Target, an Arm DNA-binding domain-containing protein from Pseudomonadota: MALSDTAVRQAKSTGKSYILGDTCGQSLAVSADGGKSWHFRYNWNNAQKRLSLGTYPEISLKEARNRRDEARELVACGTNPRKHRNQEQHLTLLAENIPS

Starting minibinder: SLRALLRYLDRLPEAFPRAPDAAEALGSVLDEVEEEIEARQASEEIQAEAKRINNAINRMWDNGDSDNDEYRKTRRRLKALIRRLLQ

The two are predicted to dock like this:
Amino acid sequence: MALSDTAVRQAKSTGKSYILGDTCGQSLAVSADGGKSWHFRYNWNNAQKRLSLGTYPEISLKEARNRRDEARELVACGTNPRKHRNQEQHLTLLAENIPS
Amino acid sequence: SLRALLRYLDRLPEAFPRAPDAAEALGSVLDEVEEEIEARQASEEIQAEAKRINNAINRMWDNGDSDNDEYRKTRRRLKALIRRLLQ
């Protein structure tokens, strides 16, 4: 069942983390202290992978869905959305900044 | 490079307040390692260990609440996997 803006806004800390499902692999993760993060799961090379789409309220439900849809398109075209995110944010800090 | 990935892992915090943040950090490294595994046509044993490490990362992601012993254990496994590729 898809989340509403009201459900996202009103989700509250319970002292333990929990998940509110959206659609198409997206969910809202509510941490024990009440922090809210957008999670996305996808299949990649026969394994389940994960990607953070940002935090609420900085990233709205609408924007999280836009990011989800962009990630879904990348997967469909054979591009790993985590790597694409890293390249786009110039976060190639590991392999490309260090001589082999 | 694989050595750069080892240095990155050494620079990560010893603890994360939130398990999904730890999972995201380790998952980024594992994605790079998996590309090296494919490029080097590494053994099935190395491929299987990478899959087991991915499963451990997913458990950290799904559980949400911090378990820093599991994070450090998984980080050590990932470092050991990288060292096997460097042999």
């Amino acid at each position: 069942m898809a989340l509403s803006d009201t459900a996202v806004r009103q989700a509250k800390s319970t002292g333990k983390s929990y998940i509110l499902g959206d659609t198409c692999g997206q969910s809202l993760a509510v941490s024990a202290d009440g922090g809210k993060s957008w999670h996305f799961r996808y299949n990649w090379n026969n394994a389940q992978k994960r990607l953070s789409l940002g935090t609420y309220p900085e990233i709205s439900l609408k924007e999280a869905r836009n990011r989800r849809d962009e990630a879904r398109e990348l997967v469909a075209c054979g591009t790993n959305p985590r790597k694409h995110r890293n390249q786009e944010q110039h976060l190639t800090l590991l392999a490309e900044n260090i001589p082999s | 490079s694989l050595r750069a990935l080892l240095r990155y892992l050494d620079r990560l915090p010893e603890a994360f307040p939130r398990a999904p943040d730890a999972a995201e950090a380790l998952g980024s490294v594992l994605d790079e390692v998996e590309e090296e595994i494919e490029a080097r046509q590494a053994s099935e044993e190395i491929q299987a260990e990478a899959k087991r490490i991915n499963n451990a990362i997913n458990r950290m992601w799904d559980n949400g609440d911090s378990d820093n012993d599991e994070y450090r254990k998984t980080r050590r496994r990932l470092k050991a996997l990288i060292r096997r590729l460097l042999q």

All structures and binding effects here are model predictions, and experiments might show something different.

Carrying Ser1Glu/Asp31Gln/Ile57Lys, the binder is predicted to bind far more weakly than the starting design. Originally, Asp31 in helix 2 forms salt bridges with target Lys49 and Arg82, and Ile57 in helix 3 rests against target Arg50, while Ser1 only grazes the target. The new design cannot be placed reliably, so its contacts are unknown. Removing an acid and adding a lysine beside these basic residues may be unfavorable, but the effects cannot be separated. The starting design remains the current lead.

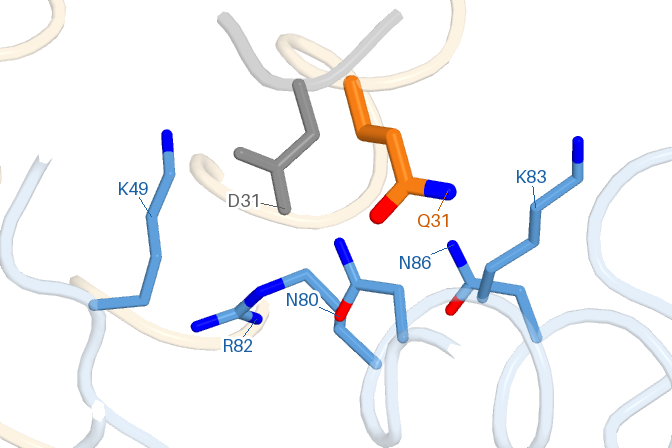
Binder Asp31Gln near target Lys49 and Arg82, with the old side chain gray, the new one orange and target residues blue. Dashes in these pictures mark polar contacts in a single prediction; some don't hold up in repeat predictions, and the text doesn't count them.

Ala4Phe/Arg7Trp/Glu24Tyr has a roughly neutral influence on predicted binding. In helix 1, Phe4 and Trp7 lie against target Leu94 and Ile98, which their predecessors hardly reach. In helix 2, Tyr24 trades the Glu24 salt bridge to target Arg85 for packing against Arg82 and a hydrogen bond to Asn86. The gains may offset the lost charge pair, and the substitutions are not kept.

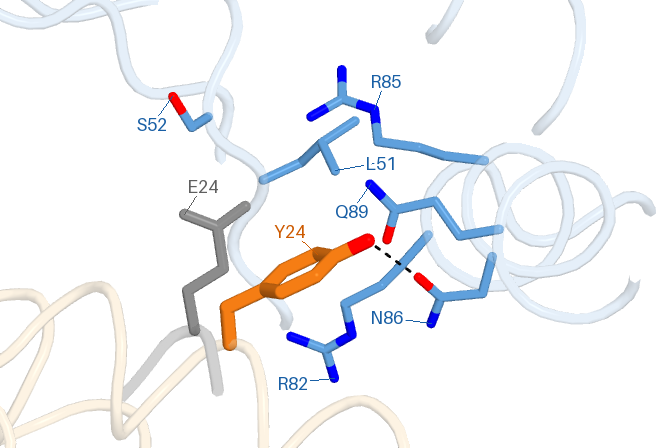
Binder Glu24Tyr with target Arg82, Arg85 and Asn86.

Here Glu24Trp/Gly27Gln/Glu34Leu sharply lowers predicted binding. In the current lead, Glu24 and Glu34 pair with target Arg85 and Lys49, and Gly27 just brushes target Arg50 and Arg82. No dependable bound structure emerges after the change. Helix 2 loses acids and gains bulk opposite a positively charged surface, which plausibly spoils the fit. The design is dropped.

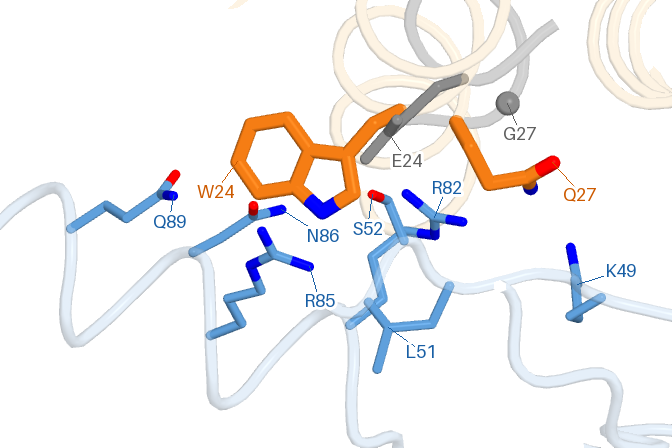
Binder Glu24Trp/Gly27Gln with target Lys49, Ser52, Arg82 and Arg85.

Computed binding verdict for Asn58Trp: probably worsened. Asn58 in helix 3 hydrogen-bonds to target Arg50 and the backbone of Gln48. Trp58 spreads across target Arg41, Gln48 and Arg50 and still bonds to Gln48, but loses the original hydrogen bonds. Elsewhere, binder Pro20 and Glu35 lose packing while Glu24 and Asp65 gain some. A small amide may suit this polar strand better than a broad ring, and Asn58 stays.

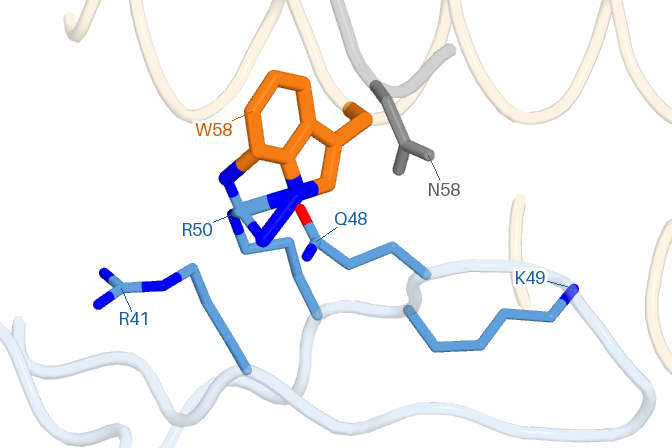
Binder Asn58Trp with target Arg41, Gln48 and Arg50.

When Ile57Tyr is introduced into the current lead, modelled binding is weakened. Ile57 packs against target Arg50, whereas Tyr57 hydrogen-bonds to that residue's backbone and to target Arg82. Binder Pro20 also loses its contact with target His39, and binder Asp65 its bond to the target Ser17 backbone. An arginine has a nonpolar stem, and compact packing against it may be worth more than the new polar contacts. Ile57 is retained.

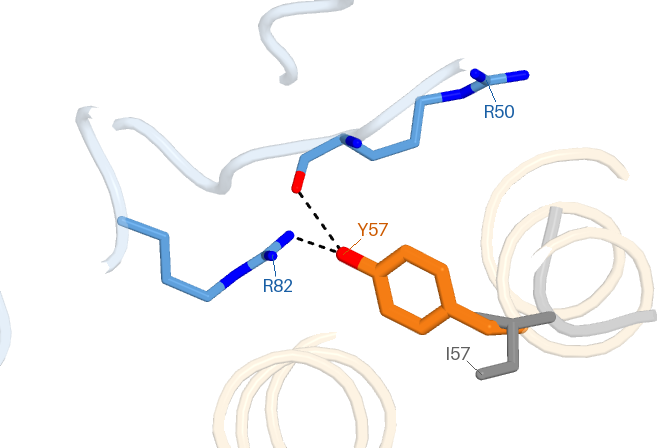
Binder Ile57Tyr with target Arg50 and Arg82.

Carrying Arg18Ser/Glu24Asp/Glu35Ile, the binder is probably impaired in predicted binding. Shortening loop residue Arg18 removes its salt bridge to target Asp33. Ile35 keeps the packing that Glu35 has with target Lys83 but cannot pair with its charge. Asp24 holds on to target Arg85 and adds Arg82, which may not make up for the salt bridges lost. None of these is carried forward.

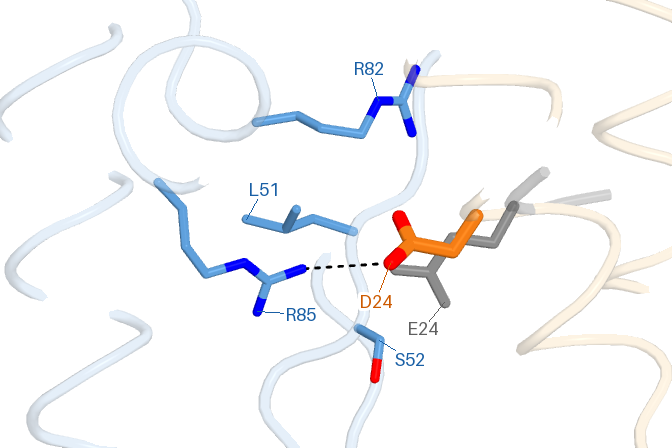
Binder Glu24Asp with target Ser52, Arg82 and Arg85.

Ser28Asn, in helix 2 of the binder, has little influence on computed binding. Ser28 hydrogen-bonds to target Arg82; Asn28 preserves that bond and also reaches target Asn86. Polar groups give up water in order to bond with each other, which may explain why the addition brings no clear benefit. The current lead is unchanged.

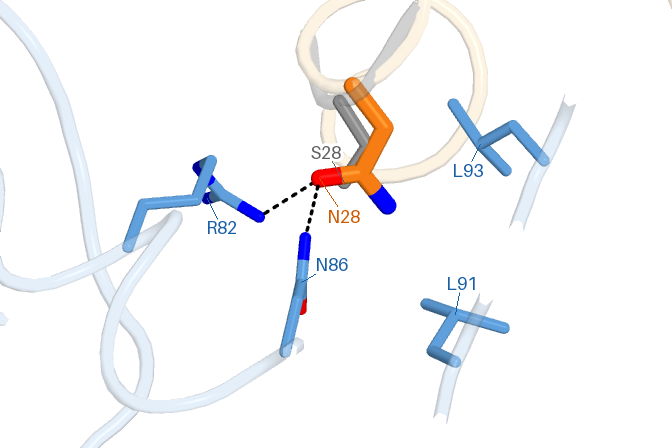
Binder Ser28Asn with target Arg82, Asn86 and Leu93.

Here Ser1Ile/Glu32Gln/Gly64Asn lowers predicted binding. Ile1 finds no lasting partner. Gln32 in helix 2 gives up the Glu32 salt bridge to target Lys83 and leans on target Leu94, while binder Glu35 stops packing against Lys83. In the loop after helix 3, Asn64 contacts target Ser17 more fully than glycine does. A looser hold on Lys83 could contribute, though no substitution is isolated. The design is set aside.

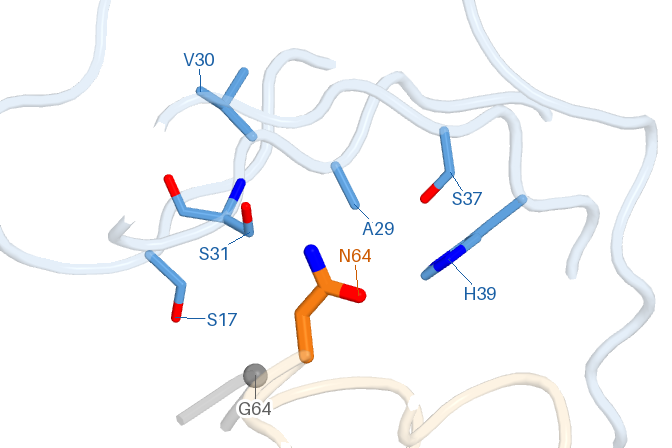
Binder Gly64Asn with target Ser17, Val30 and Ser31.

Predicted binding verdict for Ala23Arg/Glu34Asn/Asn54Arg: greatly worsened. In the current lead, Asn54 of helix 3 hydrogen-bonds to target Lys49, Arg50 and the Gln48 backbone. Binder Glu34 pairs with the same lysine, and Ala23 lies at the edge of target Arg50. The new complex is too uncertain to read, but adding arginines and removing an acid here would be expected to cause repulsion. The current lead stands.

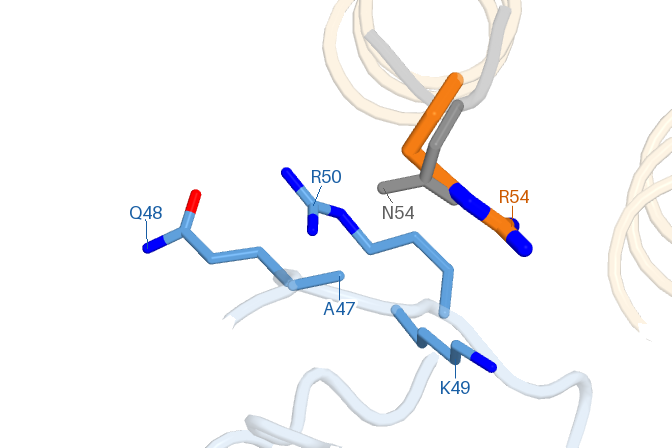
Binder Asn54Arg with target Gln48, Lys49 and Arg50.

When Ser28Asp is introduced, predicted binding is left essentially unchanged. The hydrogen bond to target Arg82 becomes a salt bridge, and Asp28 also meets target Asn86 and Leu93. However, binder Glu24, Asp31 and Glu32 lose their respective salt bridges to target Arg85, Arg82 and Lys83. Another acid on this face seems merely to redistribute the pairing, so Ser28 stays.

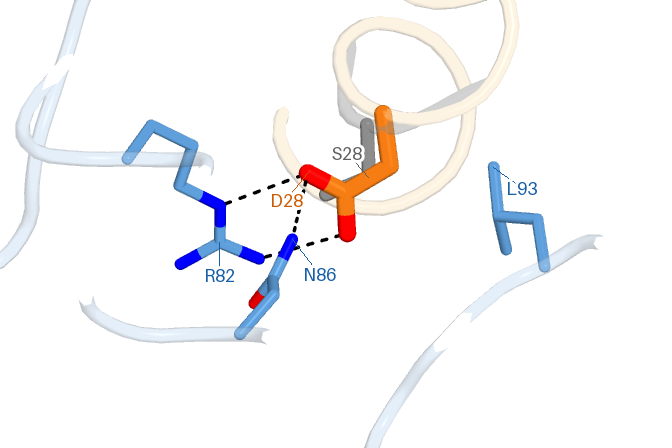
Binder Ser28Asp with target Arg82, Asn86 and Leu93.

Carrying Asp65Gln, the binder is predicted to bind about as well as the current lead. Loop residue Asp65 hydrogen-bonds to the side chain and backbone of target Ser17, while Gln65 only skims target Gly15 and Ala32. Those bonds apparently add little in this setting, perhaps because water can replace them. The substitution is not adopted.

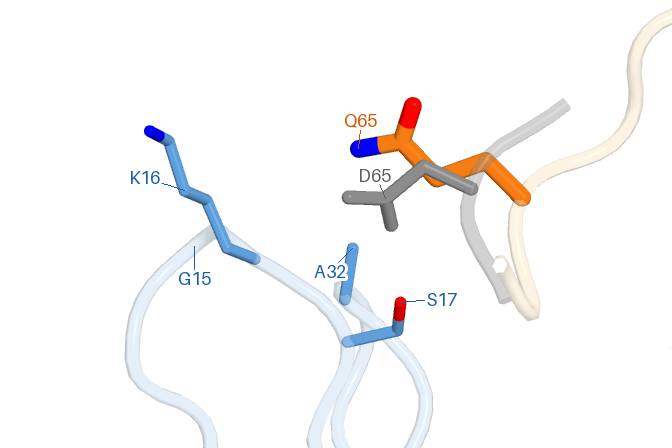
Binder Asp65Gln with target Gly15, Ser17 and Ala32.

Glu34Leu, on its own in helix 2, disfavors modelled binding. The Glu34 salt bridge to target Lys49 gives way to a marginal leucine contact, and binder Glu32 also loses its pairing with target Lys83. This suggests that the charge at position 34 matters, and that its removal contributes to the large losses in the earlier designs lacking it. Glu34 is kept.

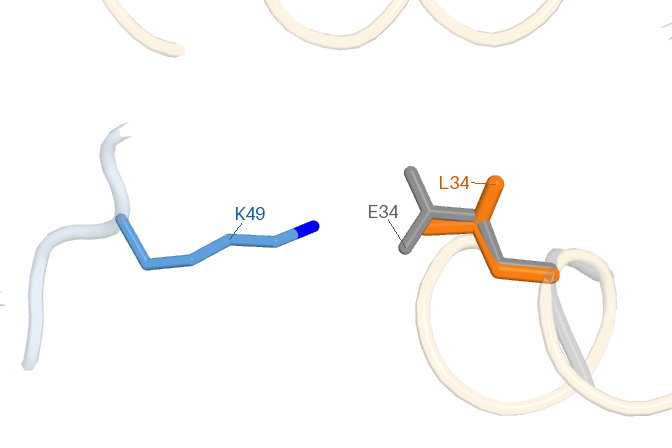
Binder Glu34Leu with target Lys49.

Here Ala4Met raises predicted binding. Ala4, early in helix 1, scarcely reaches target Leu94 and Ala95, whereas Met4 lies against target Glu96. A long, flexible side chain probably fills space beside this target helix, and no contact is lost elsewhere. The Ala4Met design becomes the current lead.

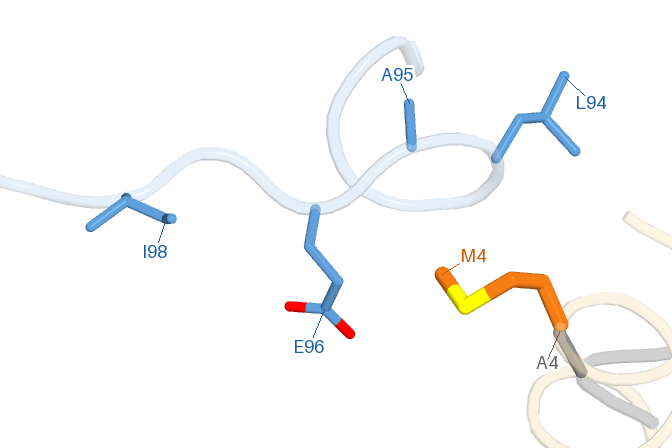
Binder Ala4Met with target Leu94, Ala95 and Glu96.

Computed binding verdict for Arg3Tyr/Leu5Ala/Glu44Pro: steady. Binder positions 3 in helix 1 and 44 in helix 3 have no persistent target contact before or after. Leu5 packs against target Leu94, while Ala5 merely grazes Leu93. The leucine contact therefore looks dispensable, at least in this combination. The current lead still carries Ala4Met alone.

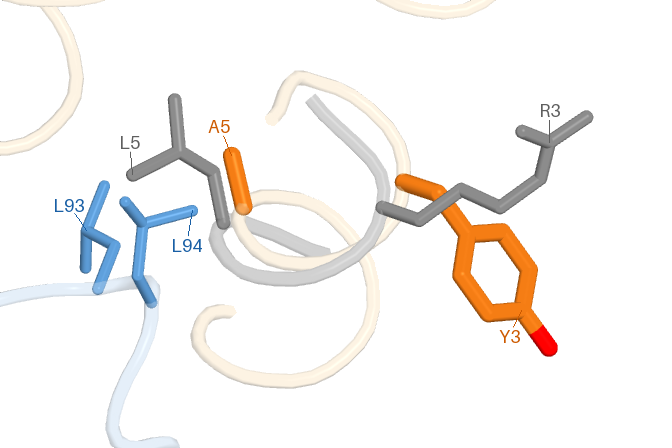
Binder Arg3Tyr/Leu5Ala with target Leu93 and Leu94.

When Pro20Asp/Gly27Ser/Gly64Pro is introduced into the current lead, predicted binding is improved. Asp20 in helix 2 keeps the proline's packing against target His39 and adds hydrogen bonds to His39 and Ser37. Ser27 rests against target Arg82, replacing a hydrogen bond from the Gly27 backbone. Where Gly64 hardly meets target Ser17, Pro64 covers Ser17, Ile19, Val30 and Ser31 on the target's strands.

Binder Glu24 also gains a salt bridge to target Arg82, although binder Glu32 loses its own to Lys83. Better polar pairing, broader packing and a stiffer loop could each help, and their shares are unresolved. This design, with Met4 retained, becomes the current lead.

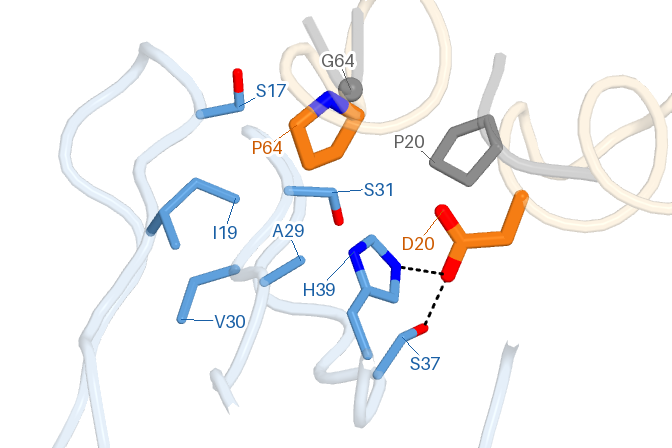
Binder Pro20Asp/Gly64Pro with target Ser17, Ile19, Val30, Ser31, Ser37 and His39.

Carrying Arg11Asn/Ser27Asp/Asp65Tyr, the binder is impaired in modelled binding relative to the current lead. Asn11 in helix 1 loses the Arg11 salt bridge to target Glu96, while Asp27 adds one to target Arg82. Tyr65 lies against target Ser31 and Ala32 without the aspartate's hydrogen bonds to Ser17 and Ala32. Binder Asn54, Asn58 and Pro64 also shed some packing, so the cost may be spread across the interface. The design is not kept.

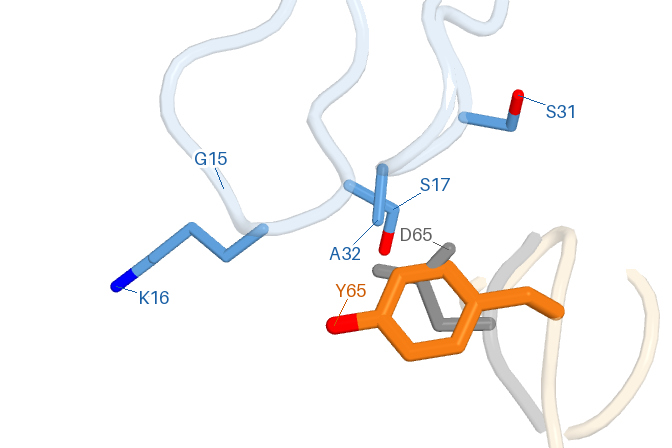
Binder Asp65Tyr with target Ser17, Ser31 and Ala32.

Asp20Glu/Asp31Ser/Pro64Asp has a neutral influence on predicted binding. Glu20 maintains the hydrogen bonds to target Ser37 and His39. Ser31 forfeits the salt bridges to target Lys49 and Arg82, but packs against Arg82 and bonds to Asn86. Asp64 exchanges the proline's packing for a bond from its own backbone to target Ser17. The new contacts may compensate, so neither Asp31 nor Pro64 appears indispensable. The current lead stays.

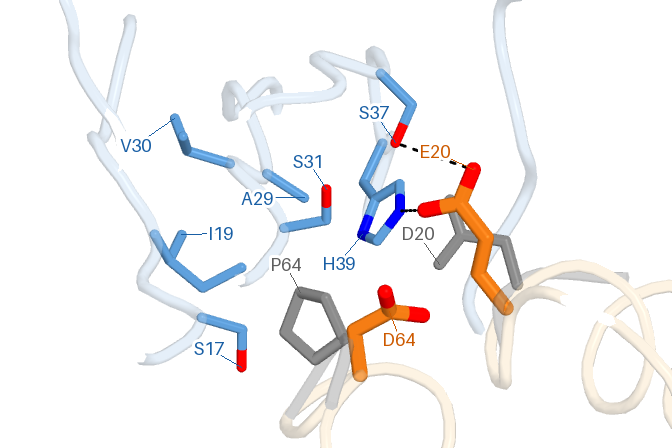
Binder Asp20Glu/Pro64Asp with target Ser17, Ser37 and His39.

Here Pro64Val keeps computed binding steady. Of the proline's contacts, valine retains only target Ser31, to which binder Arg18 now hydrogen-bonds. This argues against the proline's wider packing or rigidity being the sole source of the earlier gain. Pro64 remains in place.

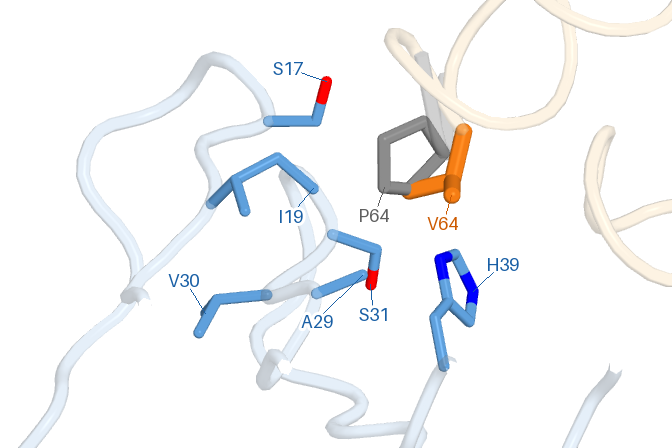
Binder Pro64Val with target Ser17, Ile19, Val30 and Ser31.

The best design overall carries Ala4Met/Pro20Asp/Gly27Ser/Gly64Pro. It is predicted to bind far better than the starting design, and its interface is modelled with confidence.

Final sequence: SLRMLLRYLDRLPEAFPRADDAAEALSSVLDEVEEEIEARQASEEIQAEAKRINNAINRMWDNPDSDNDEYRKTRRRLKALIRRLLQ

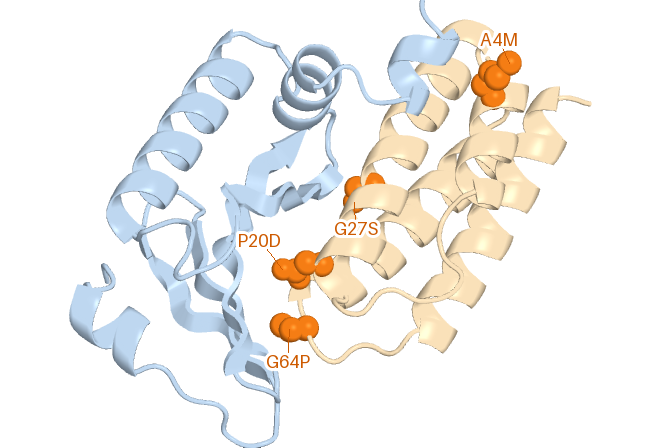
The whole final complex, with the target pale blue, the binder pale orange and side chains that differ from the start as orange spheres.

The predictions favor a binder whose helix 2 presents acids to target Lys49, Arg82, Lys83 and Arg85. Binder Glu24, Asp31, Glu34 and Glu35 provide them, with the clearest evidence for Glu34; positions 24 and 31 accept uncharged replacements in some combinations. On helix 3, the models favor compact, nonpolar Ile57 and probably the small amides Asn54 and Asn58, which bond to the target Gln48 backbone. Binder Trp61 covers target His39 and Arg50 through Ser52, and binder Asp62 pairs with Arg50, though neither is varied.

The predicted gains come from methionine at binder position 4 and from the combination of a hydrogen-bonding acid at 20, serine at 27 and proline at 64, where valine serves about equally well. Positions 28 and 65 tolerate the single polar substitutions tried. The predictions argue against aromatic rings at 57 and probably 58, against removing the acid at 34, and against combinations that strip acids while adding positive charge near target Lys49 and Arg50.